Side-chain changes in a minibinder against molybdopterin adenylyltransferase

A leucine on one of the target's helices, touched by both main helices of the starting binder, marks the site examined here. The target is molybdopterin adenylyltransferase from Methanosarcinales, possibly a single domain of it, and the binder is a 63-residue miniprotein. All structures and binding effects described are computed rather than measured.

Target sequence: MSTREHKKETPKELKFAIITISTSRYNKTPDATDPDLADDGSGRLMTQLVKRAGHRVTTYALLPDEIEKIRATLERIDKDETKPDLILISGGTGIAPNDKTIEATKPLFKREIPGFGELFRELSREEVGTATILSRATAGITEKNTIIFCLPGSPEGVKLALTKIILPEAKHLTKHARGE

Starting binder sequence: DEELRRAARAIRFLYGIGDGDDDDLDEAELARLREHFAAHMALQGKPFSEDAFEEFLRYYRAR

Predicted complex (target, then binder):
Amino acid sequence: MSTREHKKETPKELKFAIITISTSRYNKTPDATDPDLADDGSGRLMTQLVKRAGHRVTTYALLPDEIEKIRATLERIDKDETKPDLILISGGTGIAPNDKTIEATKPLFKREIPGFGELFRELSREEVGTATILSRATAGITEKNTIIFCLPGSPEGVKLALTKIILPEAKHLTKHARGE
Amino acid sequence: DEELRRAARAIRFLYGIGDGDDDDLDEAELARLREHFAAHMALQGKPFSEDAFEEFLRYYRAR
Repeated sequence: MSTREHKKETPKELKFAIITISTSRYNKTPDATDPDLADDGSGRLMTQLVKRAGHRVTTYALLPDEIEKIRATLERIDKDETKPDLILISGGTGIAPNDKTIEATKPLFKREIPGFGELFRELSREEVGTATILSRATAGITEKNTIIFCLPGSPEGVKLALTKIILPEAKHLTKHARGE
Repeated sequence: DEELRRAARAIRFLYGIGDGDDDDLDEAELARLREHFAAHMALQGKPFSEDAFEEFLRYYRAR
């Protein structure tokens, strides 16, 4: 008969980059290299949740709502020899004129993951009702098979996305992104 | 006003403006809140009102 499957291998440790998009924080602490220096509640929480899931945060960046800076940073991170498996971007995902994260990141996607945004808005509807339509949260896969998630700027929004969607699926998503 | 309280909850959840340890909102943060508040009210078919924005800010800061 089968010893069904509970051969437990050590879970693969994944590498995460965390990027916070906030012009106001950037103007106060442009050189911040971690969320504590930036007083970045969402960045702190994302770091904590990623580590508790058994993964590493290899990069933190704080950037203003500027398309060129966001895109240049993403390209640099994705080109690095030690590139992350996943990039979490918090902030700049609303529909206001100064929300630039989607415009900066979407051109880098070779393949989109439309189910992420659909599920995130479905789940967040329980919190905020139809106001969830104001969120442009999305995800995609770069040419280098890095998965990028564009998330709201709040601790509550990133907690929902990470605990209910991203972290439970992270290993599965990275395998598929690589064709494995 | 219940509508303004819901707006404050939604905008805080979706954008997290002022979510650090420092509770003070600076001028750039207030400008961002004004933008999001205006967008939220427009979805409700309502014009921007300075009085409504001030009431919204009271709910927003109280959370």

That leucine is target L134, which meets binder L14 from the first helix and L43 from the second. Nearby, binder F13 lies against target S124, E127, V128, E156 and G157, while an acidic binder loop faces target R25, K28 and R44. Each round modifies the best design so far, called the baseline, and is compared with it.

Round 1 tests H36Y, and the predicted effect is beneficial. The histidine, in the binder's second helix, only grazes target A96 and D99, whereas tyrosine rests against both and hydrogen-bonds to D99. Its longer reach probably brings a hydroxyl within range of the carboxylate. Binder E29 and R32 also gain hydrogen bonds, although D26 loses its salt bridge to target K28. H36Y joins the baseline.

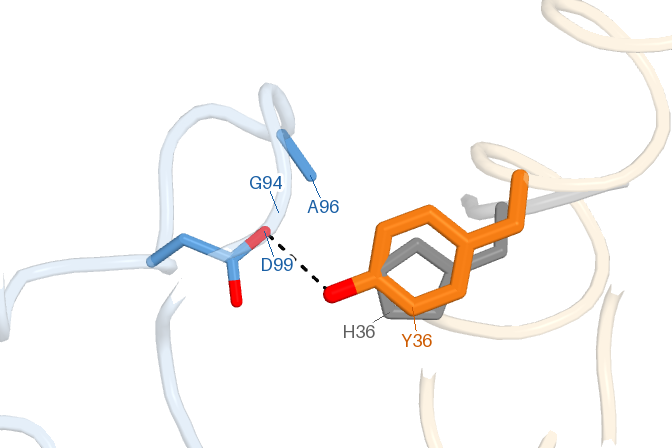
Binder H36Y beside target G94, A96 and D99, with the old side chain in gray, the new one in orange and target residues in blue. Only one of the repeated predictions is pictured each time, with dashes for its possible hydrogen bonds; the text follows the consensus of the predictions, so the two can differ.

In round 2, with A10G+Y36F, the modelled interaction suffers. In the baseline, A10 of the first helix sits against target V128, and Y36 hydrogen-bonds to target D99. The variant cannot be placed reliably. Glycine may loosen the helix and phenylalanine lacks the bonding hydroxyl, but their effects cannot be separated. Neither is kept.

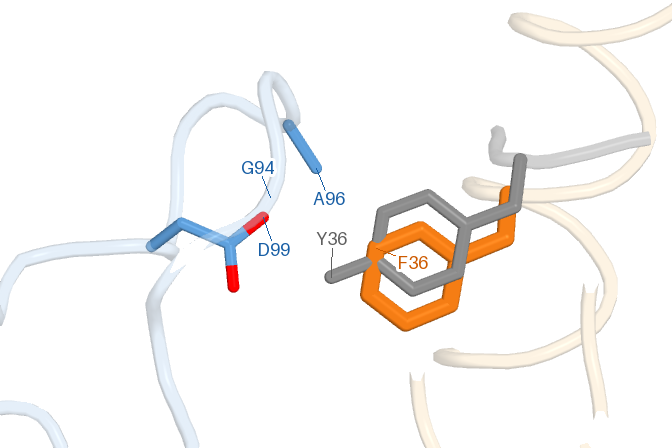
Binder Y36F with target G94, A96 and D99.

Round 3 introduces E35Q, and predicted affinity holds. The glutamate, in the second helix, leans on target A96 and P97's side of the site, making close contact with A96, while glutamine only brushes the pair. Neither the charge nor the closer fit seems to matter much, and the baseline keeps E35.

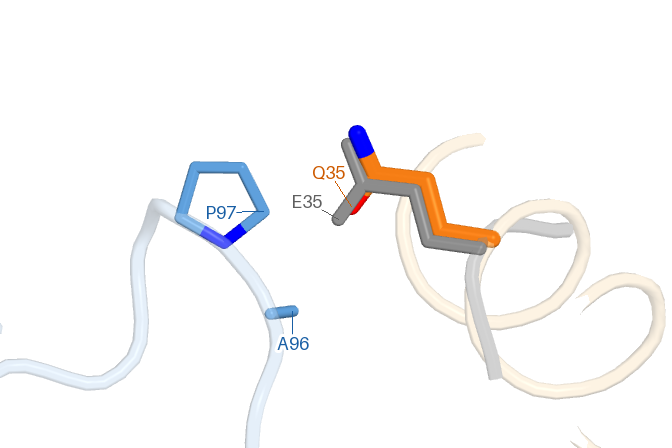
Binder E35Q next to target A96 and P97.

In the presence of R12Q+G16S, in round 4, computed binding appears diminished. Binder R12 in the first helix and G16 in the following loop lightly touch target S154, with G16 also near target G153. No dependable bound structure emerges, and such sparse contacts do not explain the loss. The loop may need the flexibility of glycine, but that is not tested alone. Both changes are dropped.

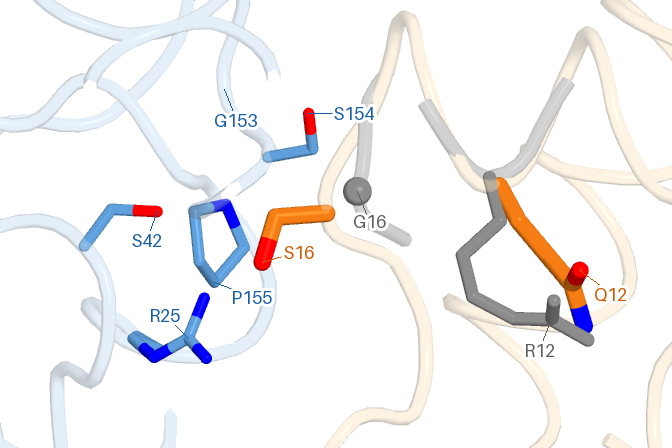
Binder R12Q+G16S among target R25, S42, G153, S154 and P155.

In round 5, F13S+R63Y greatly weakens predicted binding. The F13 ring spans two target helices, touching S124, E127 and V128 on one and E156 and G157 on the other, while the binder's terminal R63 has no lasting contact. The variant's position on the target is uncertain. Loss of the ring is the likelier cause, since serine could cover little of that surface, although the pairing leaves this unproven. The baseline stands.

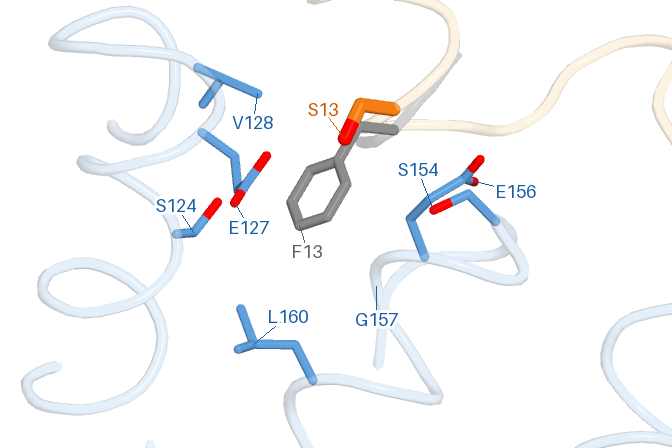
Binder F13S with target S124, E127, V128, S154, E156, G157 and L160.

Round 6 evaluates D21L+E29K, and the computed verdict is detrimental. In the binder loop, D21 contacts target D39 and forms a backbone hydrogen bond with it, whereas leucine only skims target D39 and R44. In the second helix, E29 hydrogen-bonds to target S24. Lysine gives up that bond and brings a positive charge close to target K28, a plausible source of repulsion, though its effect is not isolated. The pair is discarded.

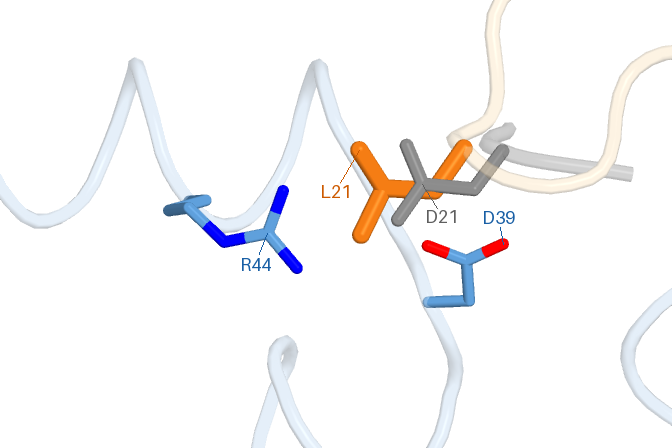
Binder D21L near target D39 and R44.

With E35D in round 7, the modelled interaction is unaffected. Aspartate keeps the charge on a shorter side chain and, like glutamine, trades close contact with target A96 for a light touch on A96 and P97. The position appears tolerant, and E35 stays.

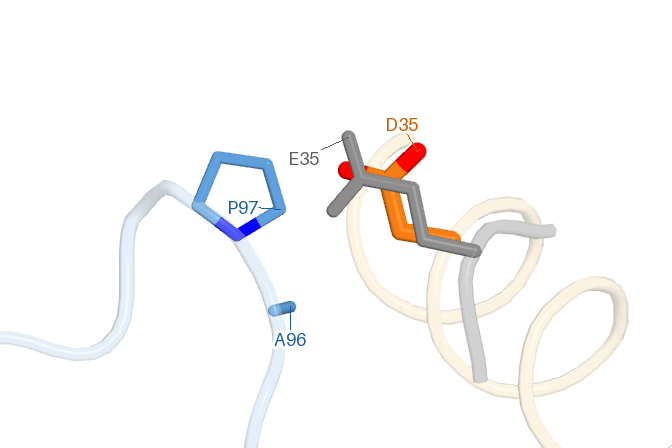
Binder E35D next to target A96 and P97.

As a result of L14E+Y15R in round 8, predicted affinity decreases. At the end of the baseline's first helix, L14 lies against target A131, and Y15 covers target G94 and hydrogen-bonds to the backbone of target L134. No trustworthy placement is found for the variant. Charged groups are probably costly to bury on this largely nonpolar surface, though either change could be responsible. Neither is retained.

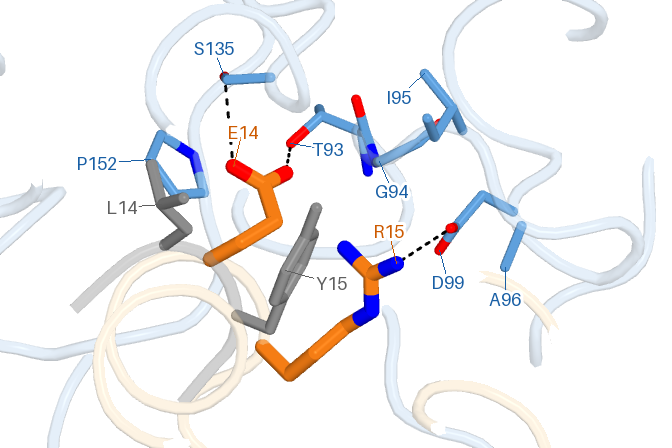
Binder L14E+Y15R among target T93, G94, I95, A96, D99, S135 and P152.

In round 9, Y15F improves predicted binding. Removing the hydroxyl ends the hydrogen bond to the backbone of target L134, but the ring stays on target G94 and now presses against L134 as well. Binder F13 gains contact with target L160, and binder L14 with target T132. A purely nonpolar ring seems to let this end of the helix settle more closely, outweighing the lost bond. Y15F is carried forward.

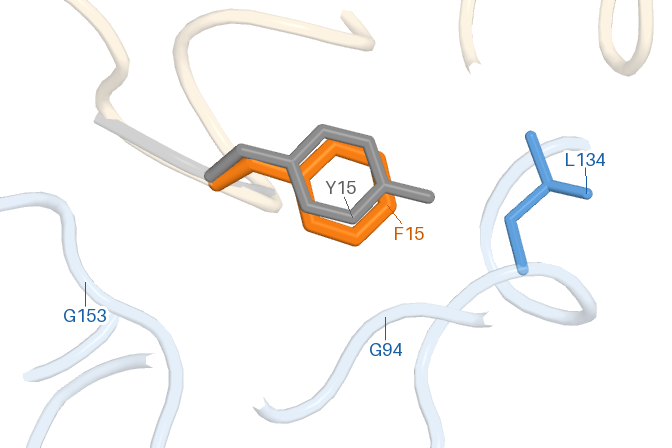
Binder Y15F beside target G94, L134 and G153.

In the presence of E3L+A28I, in round 10, computed binding appears enhanced. Position 3 in the first helix makes no persistent target contact as either residue. In the second helix, A28 is likewise out of contact, and isoleucine just reaches target T23 and N27. Binder Y36 fits closer to target D99, while binder R32 loses polar contacts with target N98 and D99. These shifts do not clearly explain the gain. Both changes enter the baseline.

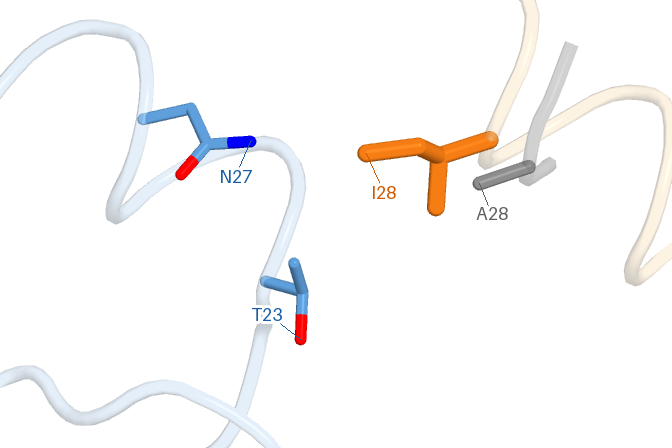
Binder A28I near target T23 and N27.

Round 11 tests F13V, and the predicted effect is detrimental. Valine retains contact with target E127 and V128 and the backbone hydrogen bond to target S154, but no longer reaches target S124, E156, G157 or L160. Hydrophobic character alone thus seems insufficient, since bridging the two target helices apparently takes a larger side chain. F13 remains.

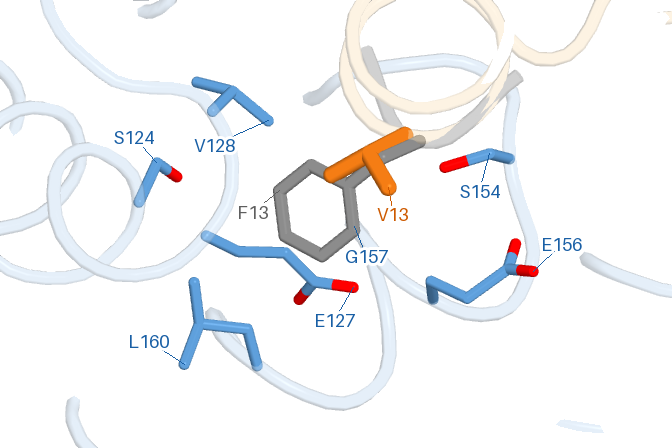
Binder F13V with target S124, E127, V128, S154, E156, G157 and L160.

In round 12, the modelled interaction between the target and the L14Q variant suffers. Leucine nestles against target V128, A131 and T132. Glutamine keeps close contact only with V128 and adds a hydrogen bond to the A131 backbone, while binder F13 loses target L160. The new bond apparently does not repay the lost nonpolar contact, and L14 is kept.

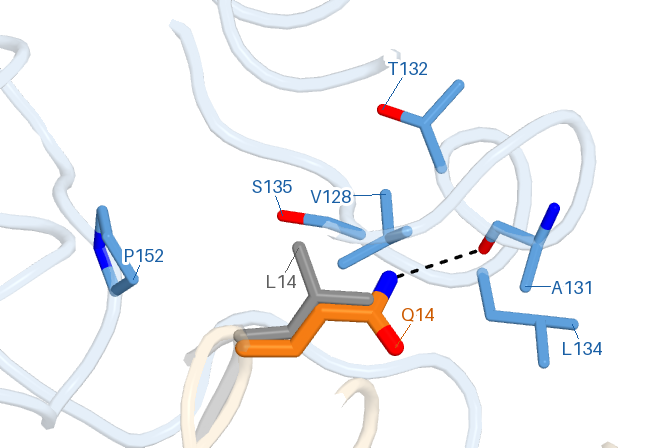
Binder L14Q among target V128, A131, T132, L134, S135 and P152.

As a result of A39Q+H40Y in round 13, predicted affinity increases. Both original residues, in the binder's second helix, sit at the edge of contact with target L134, and H40 also grazes target A131. Glutamine now lies along target I95 and L134, and tyrosine rests on A131. Elsewhere, binder D21 gains a salt bridge to target R44. The larger side chains probably fill spare room at the interface, though neither can be credited alone. Both are adopted.

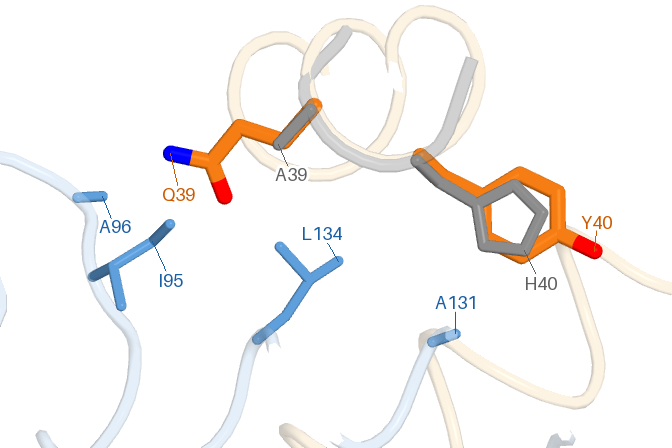
Binder A39Q+H40Y beside target I95, A96, A131 and L134.

In the presence of L14F+Q39F, in round 14, computed binding appears sharply diminished. F14 keeps the leucine's partners and adds target F120, S124 and S135, along with a backbone hydrogen bond to target G153. F39 stays on target I95 but exchanges L134 for A96. Meanwhile, binder F13, R32 and E35 lose contact with target G157, N98 and P97, respectively. The contacts do not readily account for so large a drop, although the added bulk may displace the helices. The baseline is unchanged.

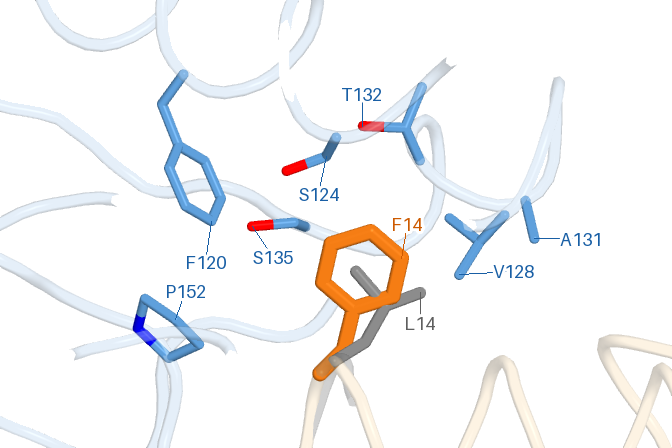
Binder L14F among target F120, S124, V128, A131, T132, S135 and P152.

In round 15, R32N+Y36H weakens predicted binding. In the second helix, R32 forms a salt bridge with target D65 and lies against target N98, whereas asparagine scarcely reaches N98. Histidine at position 36 loses the hydrogen bond to target D99, consistent with round 1. Both replacements seem too short for these acidic partners, although the share due to R32N is unknown. Neither is kept.

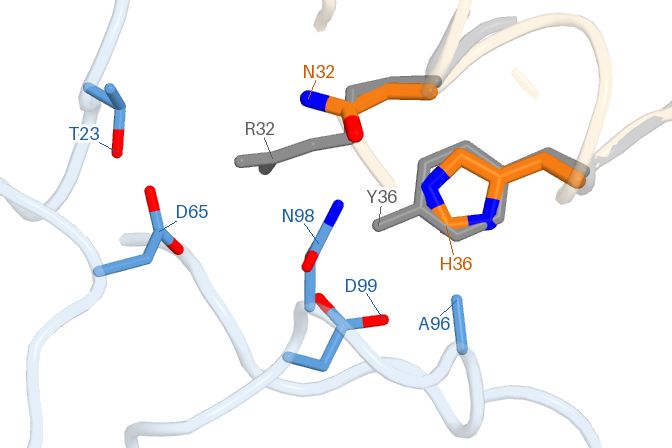
Binder R32N+Y36H with target T23, D65, A96, N98 and D99.

Round 16 applies L14Q to the baseline that now carries Q39 and Y40, and the computed verdict is again detrimental. As in round 12, glutamine holds on to target V128 and bonds to the A131 backbone, but gives up the leucine's close fit against target A131 and T132. The preference for leucine appears to survive the changes in the second helix, and L14 stays.

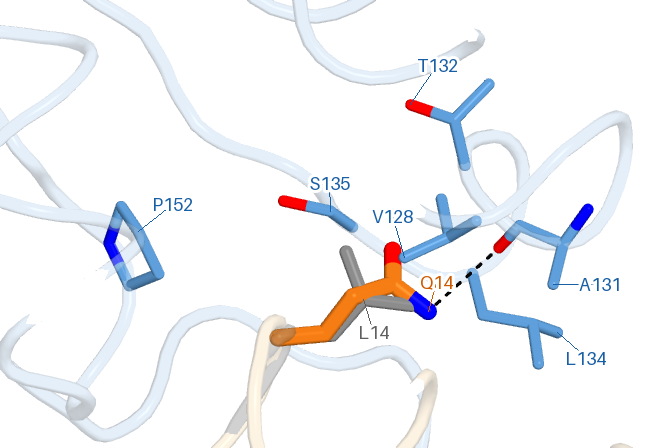
Binder L14Q beside target V128, A131, T132, L134, S135 and P152.

With D21R in round 17, the modelled interaction is essentially unaffected. The loop aspartate has a salt bridge to target R44 and a backbone hydrogen bond with target D39, but also sits near the negative charge of D39. Arginine loses these contacts and approaches the positive charges of target R25 and K28. The contacts alone do not explain the neutral result, though solvent may screen the charges here. D21 is retained.

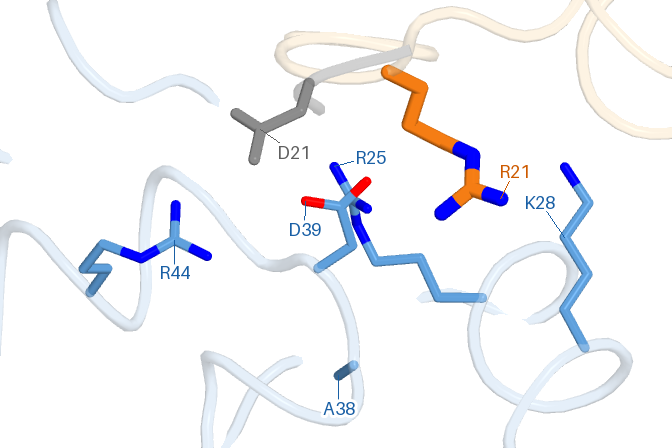
Binder D21R near target R25, K28, A38, D39 and R44.

The best design is the baseline set in round 13, carrying E3L+Y15F+A28I+H36Y+A39Q+H40Y. It is predicted to bind far better than the starting design, and its interface is modelled with confidence.

Final binder sequence: DELLRRAARAIRFLFGIGDGDDDDLDEIELARLREYFAQYMALQGKPFSEDAFEEFLRYYRAR

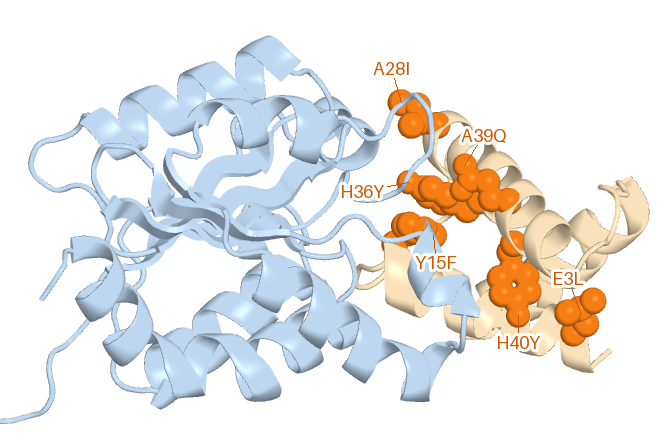
The whole final complex, with the target in pale blue, the binder in pale orange and side chains that differ from the start as orange spheres.

Against this target, the predictions favor a nonpolar cluster at the end of the binder's first helix: a large ring at position 13 spanning target V128 to L160, leucine at 14 against target V128, A131 and T132, and phenylalanine at 15 over target G94 and L134. In the second helix, they favor tyrosine at 36 to hydrogen-bond with target D99. Support is less direct for binder R32 facing target D65, for Q39 and Y40 covering target I95, L134 and A131, and for binder L3 and I28, all of which are tested only in pairs.

Binder position 35 tolerates glutamine or aspartate, and position 21 tolerates arginine, without predicted gain. The predictions disfavor a small side chain at 13, a polar one at 14 and histidine at 36. Paired changes also caution against charges at 14 and 15, phenylalanines at both 14 and 39, and, more tentatively, lysine at 29 or replacement of binder A10 or G16.